# Editing a minibinder against MazG

The surface this binder covered on MazG, a nucleotide pyrophosphohydrolase from the Terrabacteria group, was mostly helical. One target helix offered small and greasy side chains near its start and acidic ones farther along, and beside it lay the end of another helix and a short loop containing a methionine.

The target sequence: MPDHSAAVRAFHEAIGMELPDTPQLPSLAVQALRQTLLQEEYTELQAAVNAGDLVAIAQEAADLLYVTYGLCLTYGIDLNPVFAEVHRANLAKTTGPRRADGKQLKPADWQPPDVASVLAQQAPPFRDA

The starting binder, 63 residues in three helices: DNDEREIRQTARELLAMMMDDKSREEIEEIVDRIVDAFEEKGPESVEEAREAIREVLEEAKED

The binder's first helix lay across target Leu33, Arg34 and Leu37, reaching target Ile15 and Met17 on one side and Glu40 farther along. Its second helix touched target Ala29, and its third gathered around target Ala32. All structures and changes in binding described here were computed, not measured. Each step applied two edits to the working design, the best one so far, so every outcome belongs to a pair and the explanations are inferences.

Step 1. L14Y and V46M enlarged two hydrophobic binder residues. Leu14 had rested against target Thr36 and Leu37, and Val46 against target Gln31 and Ala32. The pair was predicted to be damaging and was dropped. Tyr14 added a hydrogen bond to target Glu40 and Met46 reached target Gln35, but binder Glu13 lost target Leu37, and binder Met17 lost target Glu41. The added bulk may have shifted the first helix.

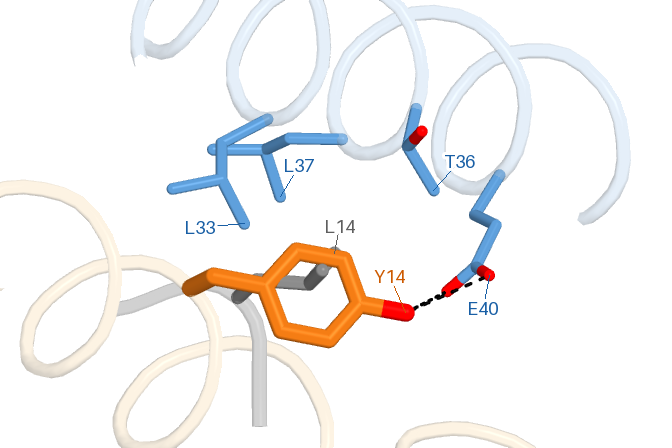
L14Y beside target Leu33, Thr36, Leu37 and Glu40, with the old side chain in gray, the new one in orange and target residues in blue. Throughout, dashed lines are the polar contacts of just the one model drawn; the text goes by what most predictions agree on, which may be fewer bonds.

Step 2. I7F and M18Q changed opposite ends of the first helix, where Ile7 had touched target Ala29 and Met18 target Glu40. They were expected to reduce affinity, so neither stayed. Phe7 extended to target Leu33, while Gln18 kept the Glu40 contact and hydrogen-bonded to target Glu41. These apparent gains did not explain the result.

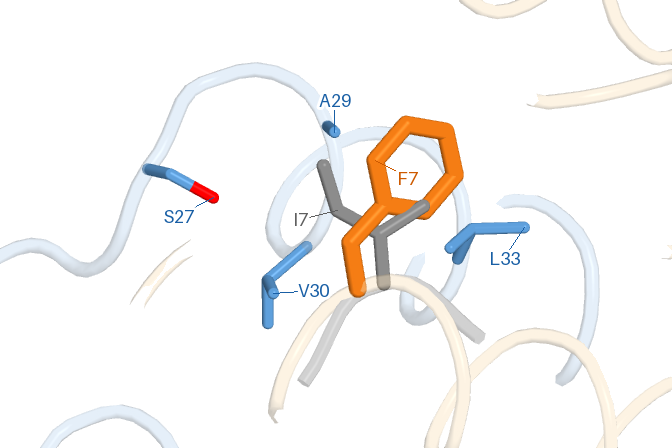
I7F with target Ser27, Ala29, Val30 and Leu33.

Step 3. I7V shortened the isoleucine lying on target Ala29, and A49Y replaced a third-helix alanine that only grazed target Leu28 and Ala32. This combination was predicted to be advantageous, and both edits entered the working design. Val7 made only glancing contacts, whereas Tyr49 lay against target Leu28, Ala29 and Ala32. Its ring plausibly covered a hydrophobic patch that alanine was too short to use, though the smaller residue at position 7 may also have helped.

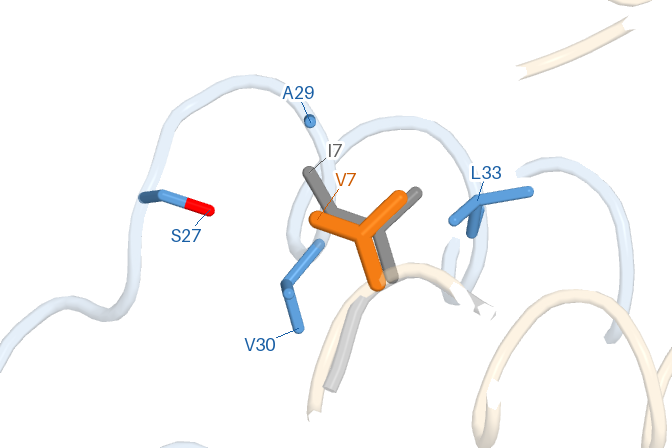
I7V with target Ser27, Ala29, Val30 and Leu33.

Step 4. D3F and E13K replaced two acids in the first helix. Asp3 had hydrogen-bonded to target Ser27, while Glu13 had a hydrogen bond to target His12, a salt bridge to Arg34 and contact with Leu37. Affinity was expected to fall, and the edits were discarded. Phe3 met target Ala29, Lys13 turned toward target Ile15, Gly16 and Met17, and binder Gln9 lost its hold on that stretch. Lost polar bonds and a positive charge near target Arg34 were both likely costs.

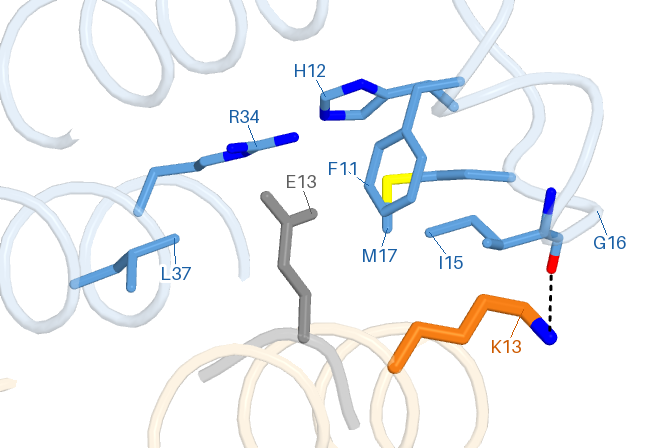
E13K among target Phe11, His12, Ile15, Gly16, Met17, Arg34 and Leu37.

Step 5. E6N altered a glutamate that leaned on target Val30, and F38V the second-helix phenylalanine over target Ala29. Predicted to be damaging, the pair was set aside. Asn6 moved to target Met17 and bonded to the backbone of target Glu18. Val38 still touched Ala29, while contact with target Leu33 passed from binder Ala11 to Val7. Removing the large ring may have changed how the binder's helices sat together.

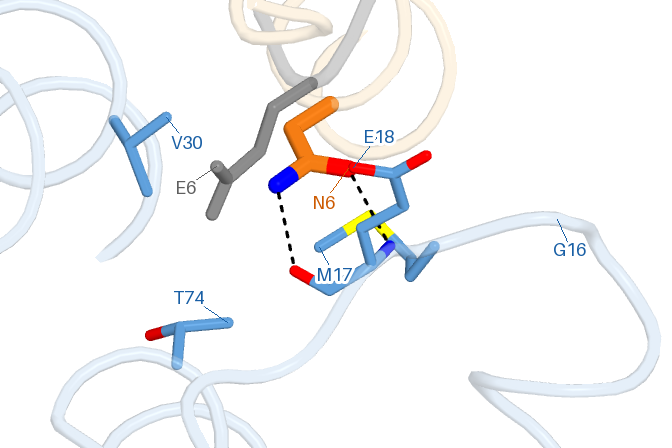
E6N near target Gly16, Met17, Glu18, Val30 and Thr74.

Step 6. Q9Y and R50N came next. Binder Gln9 had hydrogen-bonded to the backbone of target Ile15 and touched target Met17, and Arg50 had lain along target Ala32 and Gln35. The edits were expected to reduce affinity and were not kept. Tyr9 covered target Ile15, Gly16 and Met17 without the backbone bond, while Asn50 bonded to target Gln35 and Thr36. Those new bonds perhaps could not repay the loss of glutamine's bond or arginine's long, charged side chain.

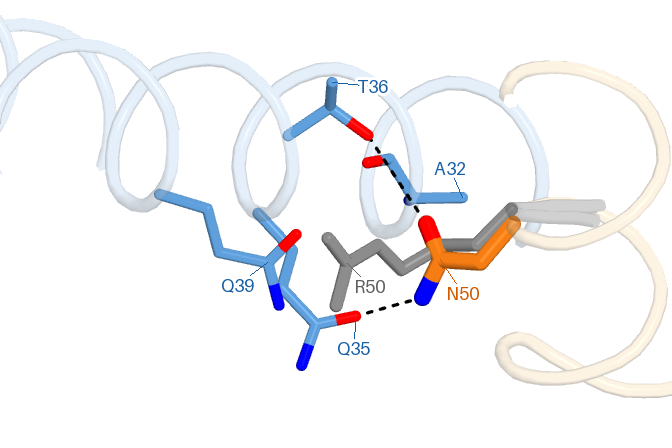
R50N facing target Ala32, Gln35, Thr36 and Gln39.

Step 7. T10H and E13I changed neighboring turns of the first helix. Thr10 had touched target Leu33 and Arg34, and Glu13 had engaged target His12, Arg34 and Leu37. Together they were expected to enhance affinity, and both were carried forward. His10 kept threonine's partners and added target Met17, Val30 and Thr74. Ile13 settled against target Ile15 and Met17, and binder Gln9 moved its backbone bond to target Gly16. Broader packing around the target's methionine apparently outweighed a salt bridge and a hydrogen bond, which can be worth little when water competes for them.

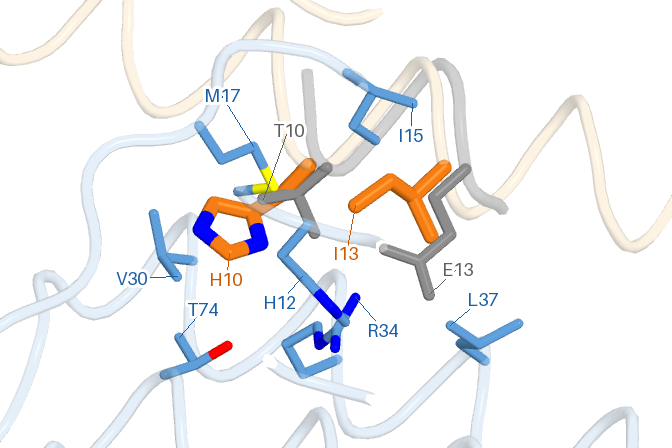
T10H and E13I with target His12, Ile15, Met17, Val30, Arg34, Leu37 and Thr74.

Step 8. E6Y and A11L put larger side chains where Glu6 had met target Val30 and Ala11 target Leu33. The change was predicted to be severely damaging and was rejected. Both new residues kept those partners, and Tyr6 bonded to the backbone of target Glu18. Contacts shifted along the helix, however: some appeared, but binder Gln9 lost target Met17, Leu14 lost target Thr36, and binder Met17 lost target Leu37. Leucine may have acted as a wedge in a space suited to alanine.

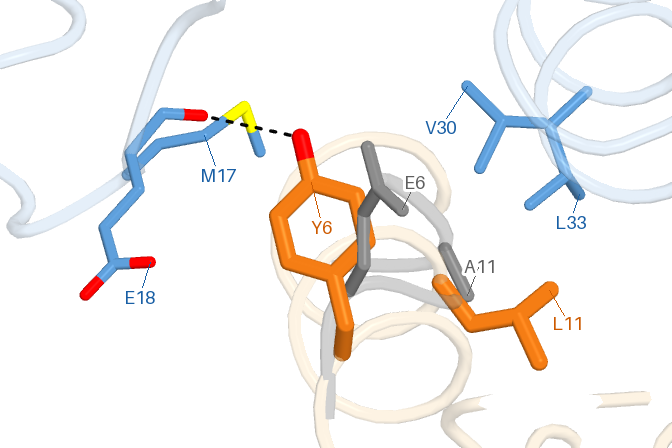
E6Y and A11L beside target Met17, Glu18, Val30 and Leu33.

Step 9. M18A trimmed the methionine resting on target Glu40, and K61R replaced a third-helix lysine with no lasting target contact. The pair joined the working design, having been predicted to be advantageous. Ala18 still touched Glu40, and Arg61 formed a salt bridge with it. Binder Met17 also gained target Asp63, and Ile53 gained target Thr36. The small alanine may have made room for arginine to reach the acid, although their contributions were not separated.

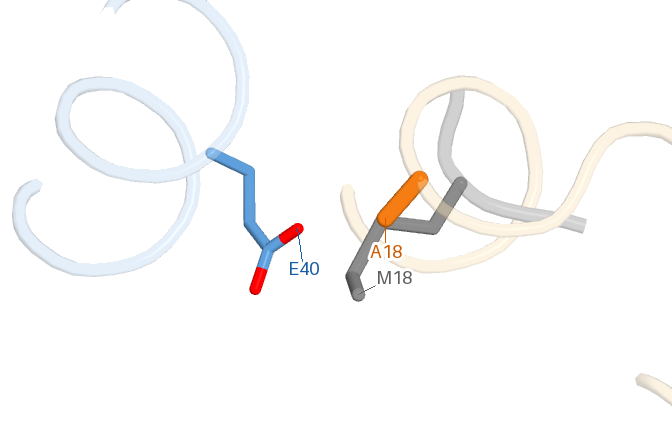
M18A next to target Glu40.

Step 10. Q9I and R50I exchanged two hydrogen-bond donors for isoleucine. Besides their packing contacts, Gln9 had bonded to the backbone of target Gly16, and Arg50 by now to target Thr36. The expected effect was reduced affinity, and the working design stood. Ile9 touched target Ile15 and Met17, and Ile50 target Ala32 and Gln35, but both bonds vanished and binder Ile13 lost target Met17. Although binder Arg5 took over the bond to Gly16, these positions seemed to suit long polar side chains.

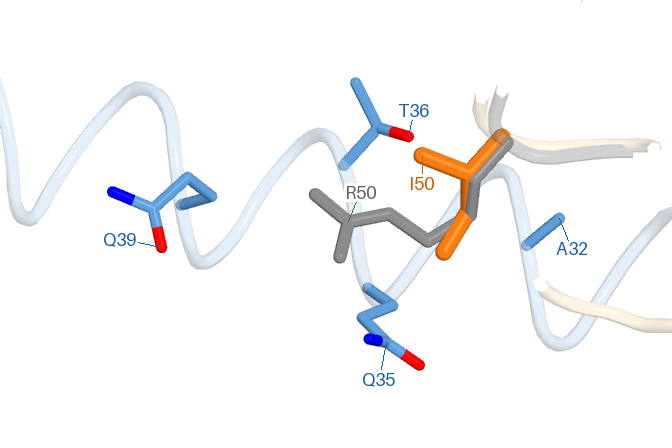
R50I facing target Ala32, Gln35, Thr36 and Gln39.

Step 11. A18G removed the methyl group touching target Glu40, while E44R reversed the charge of a binder loop residue that only brushed target Leu28. This was predicted to be damaging, and both edits were left behind. Gly18 had no persistent contact, and Arg44 remained at the margin. Glycine's flexibility tends to destabilize helices, which may have added to the cost of the lost contact.

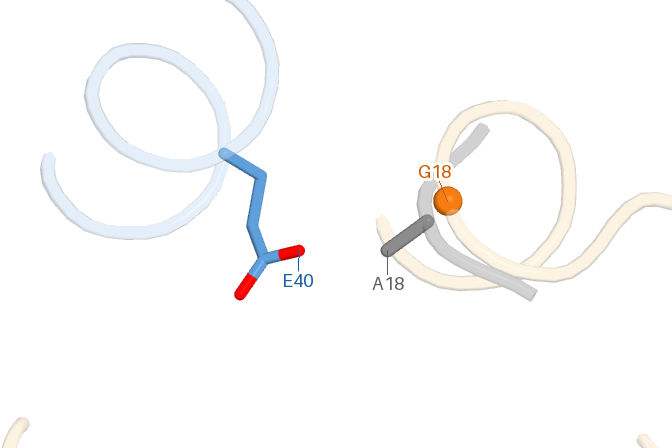
A18G next to target Glu40.

Step 12. I53F and R61K both altered the third helix, where Ile53 had nestled against target Ala32, Leu33 and Thr36, and Arg61 had paired with target Glu40. They were expected to reduce affinity sharply and were dropped. Phe53 lost Ala32, and Lys61 made no stable contact despite keeping the positive charge. Arginine's reach and broad charged tip probably mattered, and the rigid ring may have fitted less well than isoleucine.

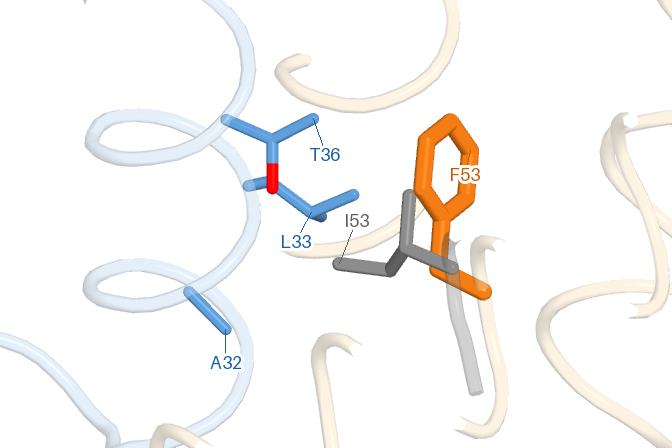
I53F against target Ala32, Leu33 and Thr36.

Step 13. H10T restored threonine in place of the histidine spanning target Met17, Val30, Leu33, Arg34 and Thr74, and A11L again enlarged the alanine on target Leu33. The pair was predicted to be highly damaging and went no further. Thr10 reached only Leu33 and Arg34, Leu11 stayed on Leu33, and binder Ile53 lost target Thr36. Both pairs containing A11L had now fared very poorly, which suggested crowding, though the loss of histidine's reach could also explain this one.

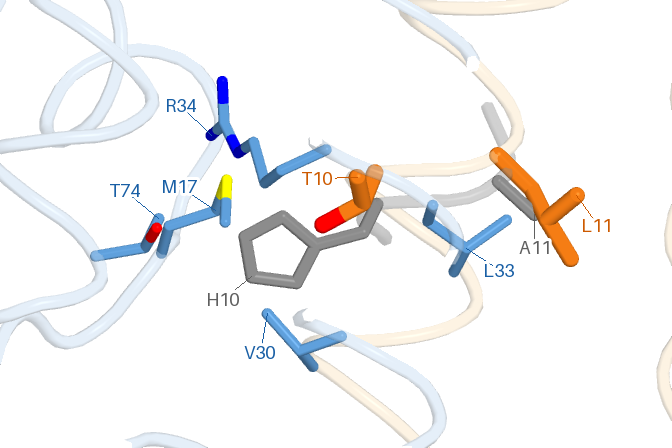
H10T and A11L with target Met17, Val30, Leu33, Arg34 and Thr74.

Step 14. F38L and V46Q changed the phenylalanine on target Ala29 and the valine against target Leu28, Gln31 and Ala32. Lower affinity was expected, so neither was retained. Leu38 scarcely reached Ala29. Gln46 hydrogen-bonded to Gln31 but gave up Leu28, and binder Arg50 lost its bond to target Thr36. Thinner hydrophobic cover at this end of the target helix was a plausible cause.

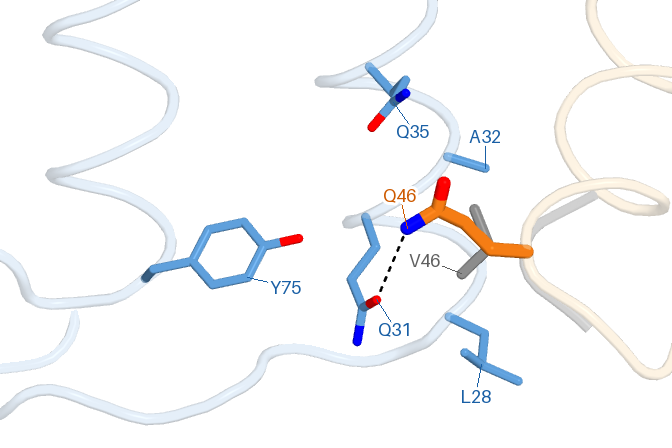
V46Q near target Leu28, Gln31, Ala32, Gln35 and Tyr75.

Step 15. I13R placed a charge where Ile13 had touched target Ile15 and Met17, and A18M returned methionine to the site beside target Glu40. A large reduction in affinity was predicted, and the edits were discarded. Arg13 kept isoleucine's partners and bonded to the backbone of target Gly16. Met18 turned to target Leu37, while binder Met17 lost target Asp63 and Val67. As with lysine earlier, a positive charge at position 13 may have been unwelcome, and the longer Met18 may have displaced its neighbor.

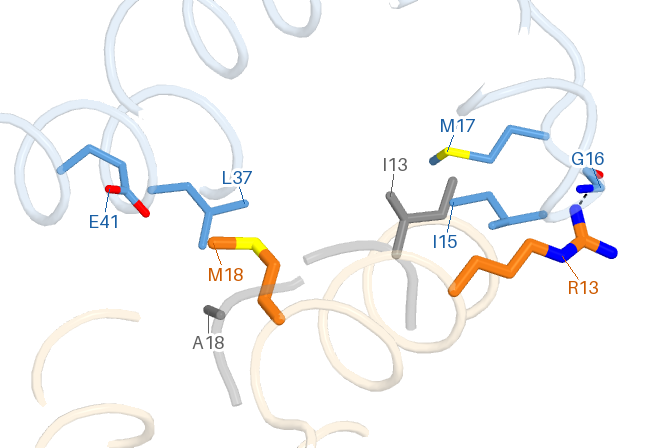
I13R and A18M with target Ile15, Gly16, Met17, Leu37 and Glu41, the old binder laid onto the new pose.

Step 16. I13T put a smaller, polar residue in place of the isoleucine on target Ile15 and Met17, and S45V changed a loop serine that skimmed target Leu28. The combination was predicted to be strongly damaging and was not adopted. The binder could not be placed reliably on the target, leaving no new contacts to interpret. Weaker hydrophobic packing or a disturbed binder loop could have been responsible.

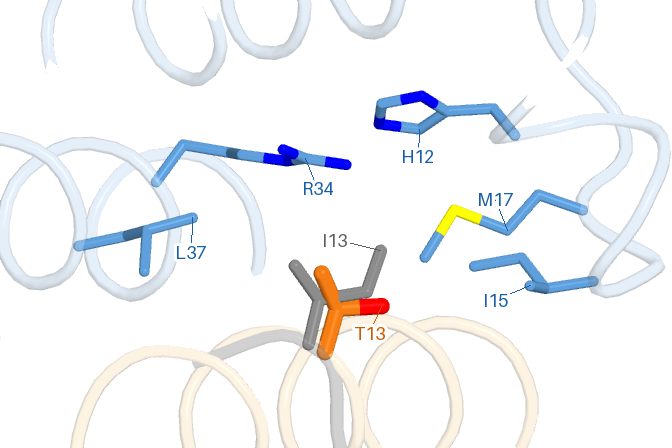
I13T with target His12, Ile15, Met17, Arg34 and Leu37.

Step 17. S45F replaced the same serine at the fringe of target Leu28, and I53M the isoleucine against target Ala32, Leu33 and Thr36. Affinity was expected to drop steeply, and the working design remained unchanged. Again the binding arrangement was too uncertain to read. Both such cases had lost Ser45, hinting that it helped shape the turn into the third helix, but each had also lost an interface isoleucine.

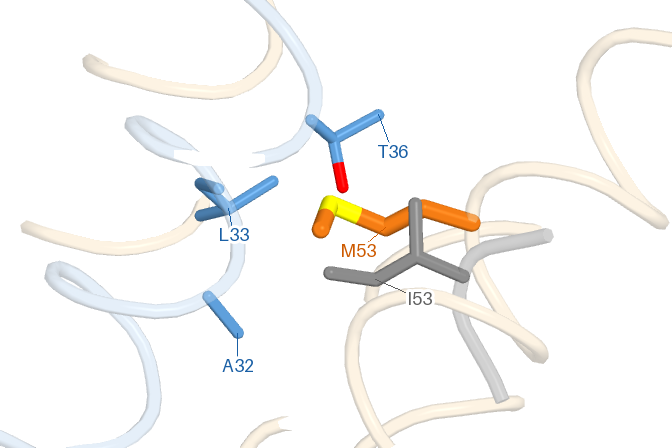
I53M with target Ala32, Leu33 and Thr36.

The best design overall was the one made in step 9, carrying I7V, T10H, E13I, M18A, A49Y and K61R. Together these edits were expected to enhance affinity greatly over the start, and the interface was modelled with confidence.

Its sequence: DNDEREVRQHARILLAMAMDDKSREEIEEIVDRIVDAFEEKGPESVEEYREAIREVLEEARED

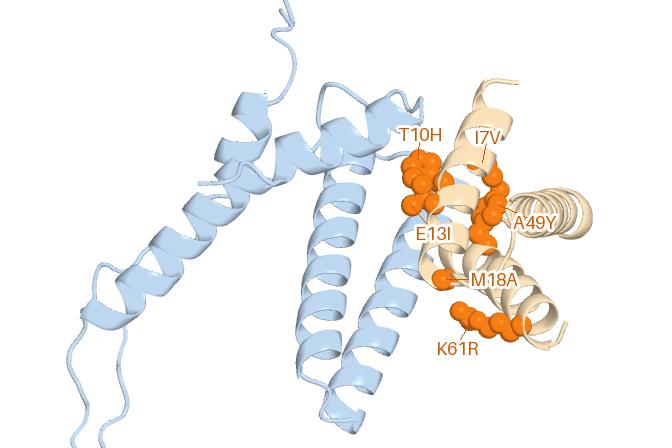
The whole final complex, with the target in pale blue, the binder in pale orange and side chains that differ from the start as orange spheres.

For this target, the predictions favored close packing supported by a few polar bonds. On the binder's first helix, that meant a histidine at position 10 bridging target Met17 and the helix around Leu33, a hydrophobic isoleucine at 13 against target Ile15 and Met17, and a glutamine at 9 bonding to the target loop's backbone. Binder Leu14 and Met17 covered target Leu37, with small alanines at 11 and 18. On the other helices, the favored design placed aromatic rings at 38 and 49 and branched hydrophobic residues at 46 and 53 over target Leu28, Ala29, Ala32 and Leu33, while arginines at 50 and 61 reached target Thr36 and Glu40.

With the caution that edits always came in pairs, the predictions argued against bulk at binder position 11, charged or small polar residues at 13, glycine or long side chains at 18, a smaller residue at 38, and replacing Ser45, Ile53 or Arg61. An extra hydrogen bond was no guarantee of improvement, especially when the surrounding packing shifted with it.